Mutating a minibinder against a PTS EIIA type-4 domain

The surface this binder covers is a patch of helices and loops where nonpolar side chains lie beside charged ones, many of them acidic. It belongs to the target, a PTS EIIA type-4 domain-containing protein from Eubacteriales. The binder is a helical protein of 88 residues that meets it mainly through helix 2. Every structure and outcome described here is computed, and none has been measured.

Target sequence: MRYFIFVSHGQLASGMSSALSMLVGTRDNVLHVAFQDGMDAATFRENVEALIHPINNQDEVMVMADLISGSPLATTMELLAQHMDLAHVRAIGGMNLPLAITAIEAEDDPLDDAVSAMIECAVEQVQKFALNTDDSDSDDI

Starting binder: SNYKEKMEELIEKLDAIMEEAKEVLEKSPGDKEKKQKLFNNGKFANRKARATVKQLIRESDDEEAVEEAEELLDEVIEKFEKLKEKLQ

Each round mutates the running best and is compared with it. Mutations always refer to the binder.

Q: Round 1 makes K54R in helix 2. How does it fare?

A: Predicted binding is weaker. K54 forms a salt bridge with target D108 and a hydrogen bond to the backbone of target E105. Arginine keeps the bridge but loses the hydrogen bond, perhaps because its broad, flat tip fits less well than lysine's compact amine. A new contact between binder K37 and target Q127 does not make up for it, and K54 stays.

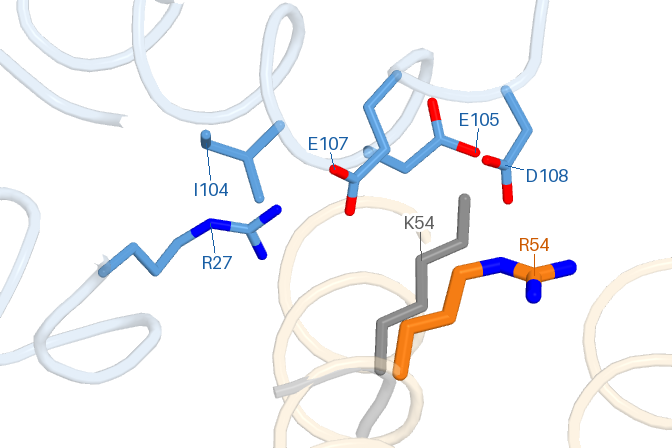
K54R near target E105, E107 and D108, with the old side chain gray, the new one orange and target residues blue. Each close-up shows one of several predicted models, with close polar atoms joined by dashes; the text follows the consensus of the predictions, so the two can differ.

Q: Round 2 makes K86N in helix 3. What follows?

A: Predicted binding is about the same. Lysine only grazes S138 in the target's tail, and asparagine only grazes D140, so little seems to be at stake. Binder K79 also leaves target I141 at no evident cost. The mutation is not kept.

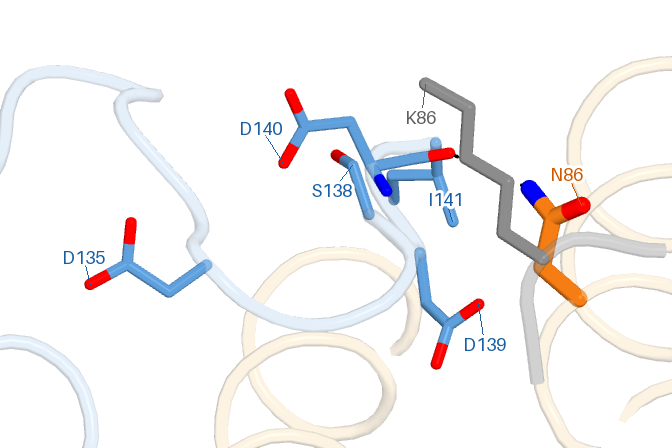
K86N beside target S138, D139 and D140.

Q: What does N40K/R47H, in helix 2, do in round 3?

A: The pair is predicted to be very damaging, and the model can no longer place the binder reliably. N40 had rested against target E124 and made a backbone hydrogen bond with Q125. R47 had lain across target T102, E105 and C121, with a salt bridge to E105. Histidine is shorter and mostly uncharged, so it probably cannot replace that bridge, but either mutation could be responsible. Both are dropped.

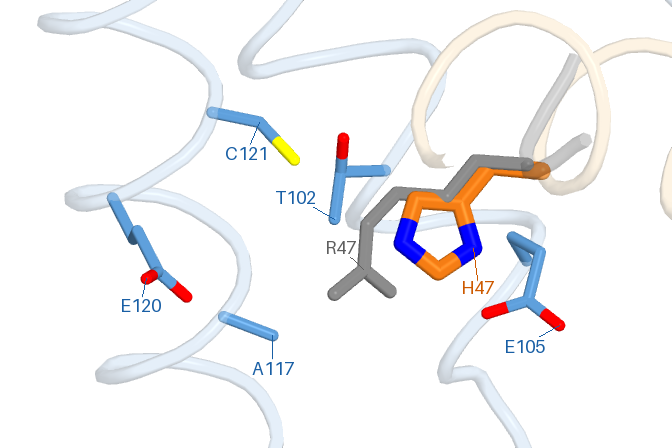
R47H with target T102, E105, E120 and C121.

Q: Round 4 tries F44H/R58F, also in helix 2. What is the result?

A: This variant is far less likely to bind, by the model, and its position on the target is uncertain. F44 had occupied a largely nonpolar site formed by target P98, I101, C121 and Q125, which may not suit a polar histidine. Phenylalanine at 58 cannot make the salt bridge that R58 had with target E107. The two effects cannot be separated, and the starting design stands.

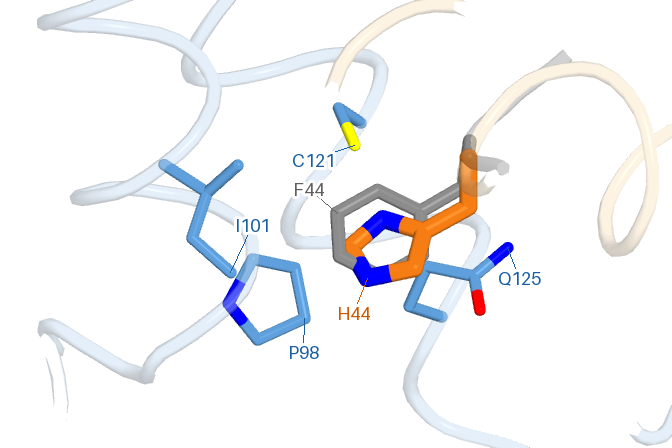
F44H, laid onto the earlier design's pose, among target P98, I101, C121 and Q125.

Q: How does A51T/R58N, in helix 2, do in round 5?

A: It is expected to hurt badly, and no dependable complex emerges. A51 nestles against target V24, I104 and E105, where a branched threonine might be crowded. Asparagine at 58 removes the charge that paired with target E107. Either could explain the loss, and neither is kept.

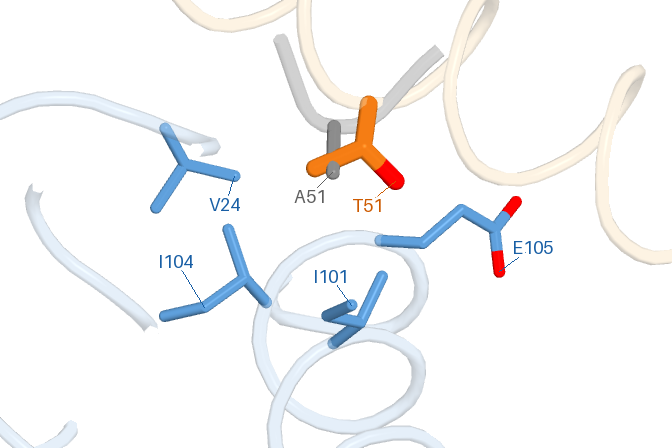
A51T, laid onto the earlier design's pose, with target V24, I104 and E105.

Q: Round 6 makes Q55S in helix 2. What happens?

A: Predicted binding is stronger. Glutamine had lain along target V24, G25 and R27, hydrogen bonding to R27 and the T26 backbone. Serine still bonds to R27 and now bonds to the V24 backbone, suggesting that a short polar side chain lets the helix settle better against this loop.

Other contacts shift too. Binder R47 gains a salt bridge to target E120, binder K54 reaches target E107, and binder R58 trades target E107 for D28, while binder N41 loses its hydrogen bond to target Q125. Q55S becomes the running best.

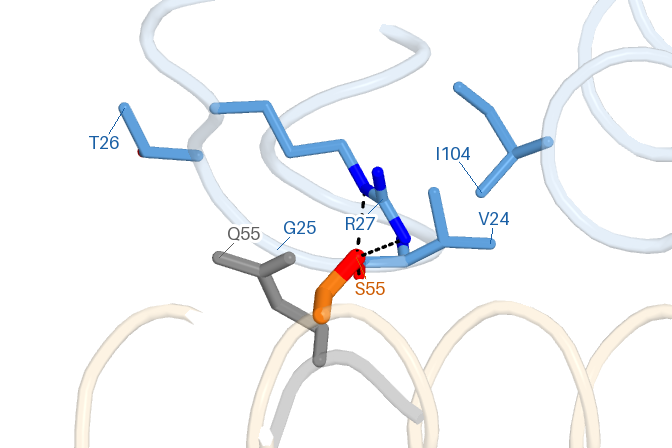
Q55S beside target V24, G25, T26 and R27.

Q: What comes of F44R in round 7?

A: A large loss of binding is predicted, with no clear placement of the binder. Arginine brings a charge to the site around target P98 and I101, and shedding its water to sit there is probably too costly. F44R is discarded.

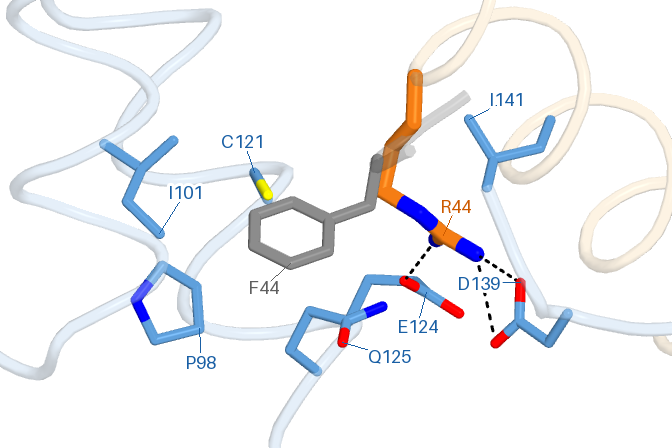
F44R with target P98, I101, C121 and Q125.

Q: Round 8 tests K79L in helix 3. How does it compare?

A: It is predicted to be very damaging, leaving the docking uncertain. K79 only brushes target D140, so its contacts do not explain so large an effect. Lysine is retained.

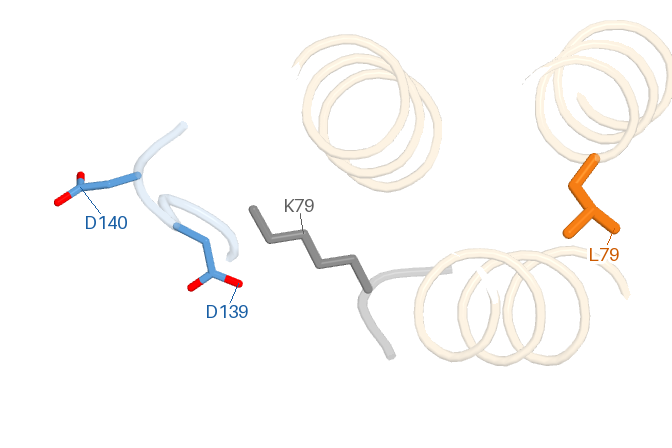
K79L, laid onto the earlier design's pose, near target D139 and D140.

Q: What does F44L do in round 9?

A: The mutation is expected to help. Leucine keeps phenylalanine's contacts with target P98, I101 and Q125, though not with C121. Set beside the arginine and histidine variants, this suggests that the site favors a nonpolar side chain and has no need of a ring. Binder K48 gains a hydrogen bond to the backbone of target L23, while binder N41 and K86 lose their links to target Q127 and D137, respectively. F44L joins Q55S in the running best.

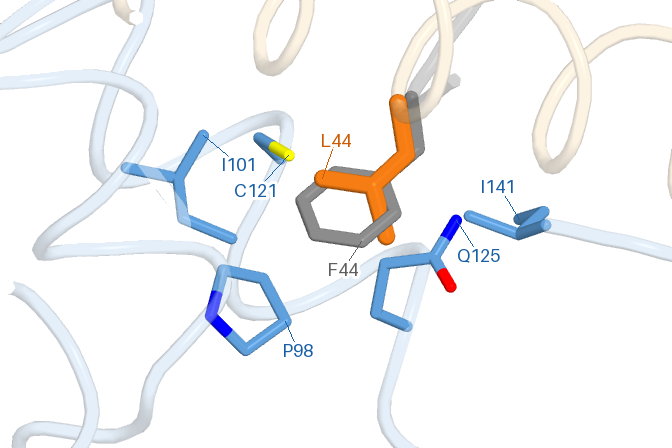
F44L among target P98, I101, C121 and Q125.

Q: Round 10 combines E23K in helix 1 with N40Y in helix 2. What is the outcome?

A: Predicted binding is much weaker, and the model finds no arrangement it trusts. Binder E23 has no lasting contact with the target, whereas N40 sits against target E124 and Q125. That makes the tyrosine the likelier cause, although this pair cannot prove it. Neither is kept.

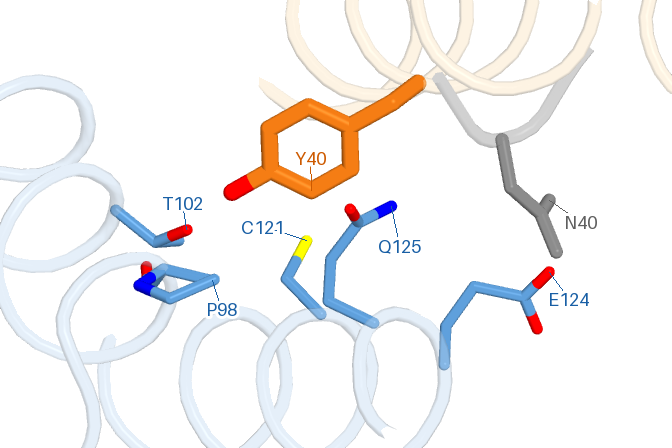
N40Y with target C121, E124 and Q125.

Q: Round 11 makes N40Y alone. How does it fare?

A: By the model, it is far less likely to bind, again without a settled position. N40Y is therefore enough to cause such a loss without E23K. The backbone hydrogen bond to target Q125 implies a close approach, which may leave no room for a large ring, or for the long lysine of round 3. N40 stays.

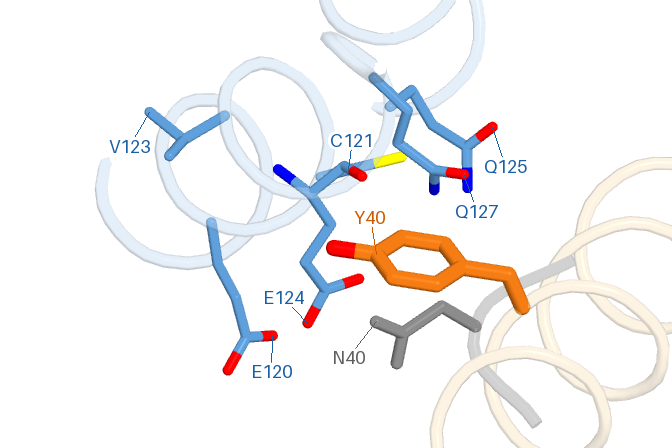
N40Y, laid onto the earlier design's pose, beside target E124, Q125 and Q127.

Q: What follows from E26K, in helix 1, in round 12?

A: It is predicted to be tolerated, with no real change. Neither side chain makes a persistent contact with the target, which probably explains why reversing the charge matters so little. The running best is unchanged.

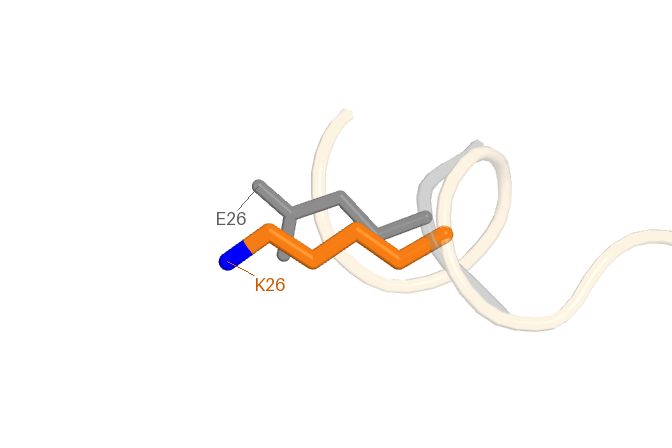
E26K, with no target residue close enough to be drawn.

Q: Round 13 makes K34R in helix 2. What is the result?

A: Predicted binding stays about level. The salt bridge moves from target D134 to D137, and binder R58 picks up a contact with target N29. The acidic tail seems able to offer a partner to either positive side chain. K34R is not carried forward.

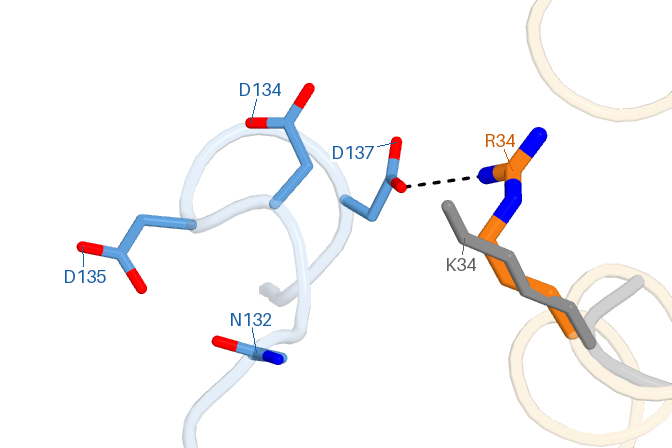
K34R near target D134, D135 and D137.

Q: How does L38Y/R58N, in helix 2, do in round 14?

A: The pair is expected to hurt greatly. Leucine and tyrosine at 38 both merely skim target D135. R58 had leaned on target R27, despite their like charges, and formed a salt bridge with D28, whereas asparagine makes only faint contact with R27 and E107. The lost bridge is a plausible cause, but R58N is not tested alone. Both mutations are dropped.

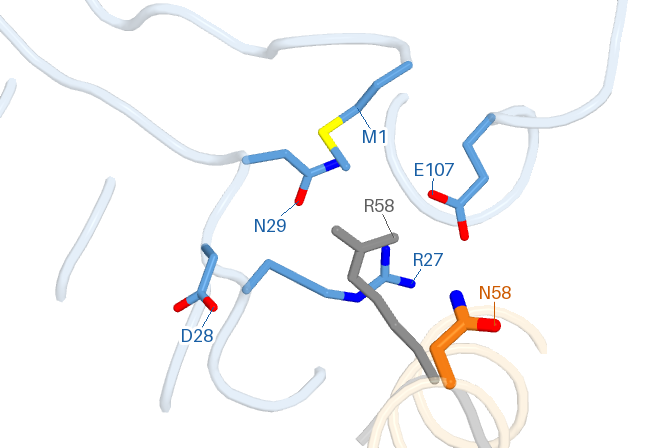
R58N with target R27, D28, N29 and E107.

Q: Round 15 tries K43S/R50K in helix 2. What happens?

A: Little change in binding is predicted. Lysine at 50 preserves arginine's contact and salt bridge with target E105. Serine at 43 gives up the bridges to target E120 and E124, which may be worth little because they are exposed to water. The pair is not adopted.

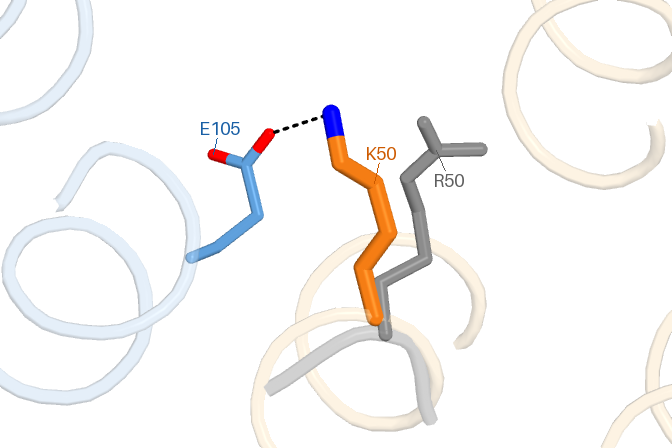
R50K beside target E105.

Q: What does K48T/T52V, in helix 2, do in round 16?

A: It is predicted to be advantageous. K48 and T52 had both hydrogen bonded to the backbone of target L23. Now T48 rests against target I101 and V52 against target V24, so nonpolar contact may suit this patch better than those bonds did. Binder K6 also reaches target L23, binder N41 regains its bond to target Q127, and binder K54 gains contact with target E105. The credit belongs to the pair, and both enter the running best.

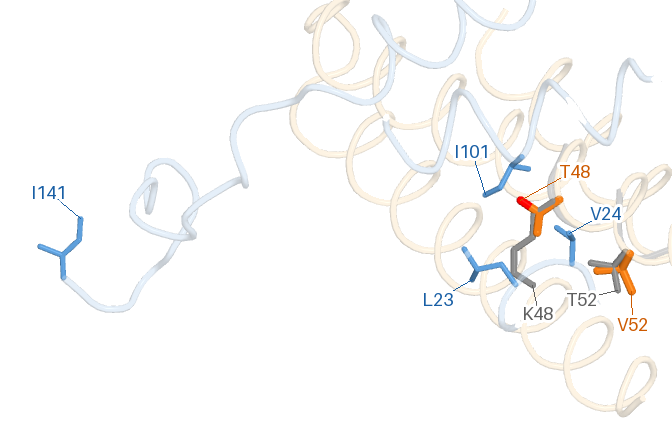
K48T/T52V with target L23, V24 and I101.

Q: Round 17 makes A51K in helix 2. How does it compare?

A: Predicted binding is far weaker, and the binder has no reliable placement. Alanine's methyl group sits against target V24, I104 and E105. Lysine could in principle pair with E105, but the space is probably too tight, which would also fit the threonine variant of round 5. A51 is kept.

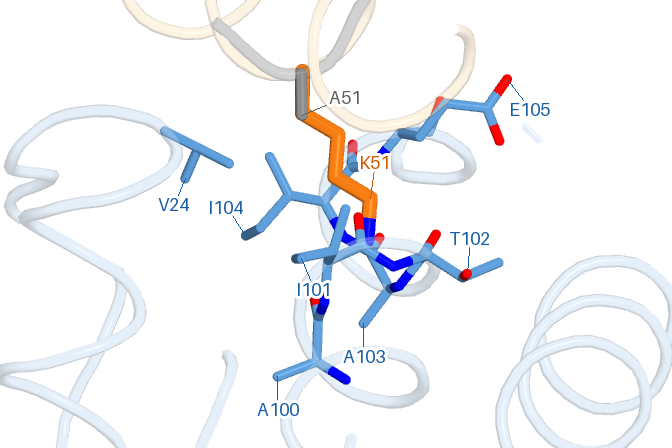
A51K, laid onto the earlier design's pose, among target V24, I101, I104 and E105.

The best design overall comes from round 16 and carries F44L/K48T/T52V/Q55S. Its predicted binding is far stronger than that of the starting design, and its interface is modelled with confidence.

Final binder: SNYKEKMEELIEKLDAIMEEAKEVLEKSPGDKEKKQKLFNNGKLANRTARAVVKSLIRESDDEEAVEEAEELLDEVIEKFEKLKEKLQ

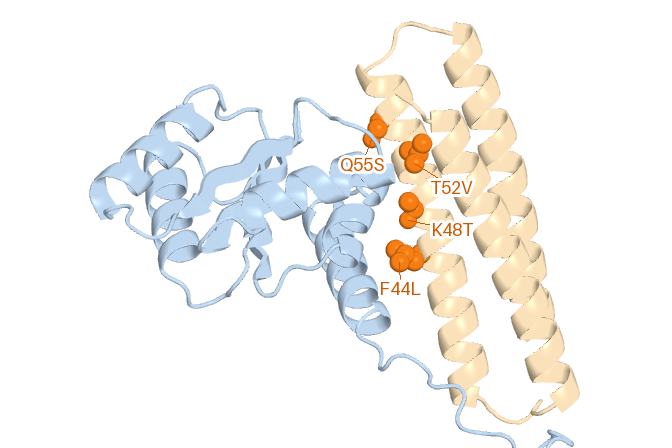
The whole final complex, with the target pale blue, the binder pale orange and the side chains that differ from the start as orange spheres.

Against this target, the predictions favor a helix with compact side chains along the nonpolar patch of V24, P98, I101 and I104. On the binder, that means leucine at 44, alanine at 51, and threonine at 48 paired with valine at 52. They also favor small polar residues at either end, with asparagine at 40 against target E124 and Q125, and serine at 55 against target V24 and R27.

Positive binder residues meet the acidic rim. Lysine is preferred over arginine at 54, by target D108. R47, facing target E105 and E120, and R58, facing target D28, look worth keeping, although each is only changed alongside another mutation. Binder positions 26, 34 and 86, and 43 and 50 together, accept the substitutions tried. The predictions argue against a charge at 44, a bulky residue at 40 or 51 and, for reasons the contacts leave open, leucine at 79.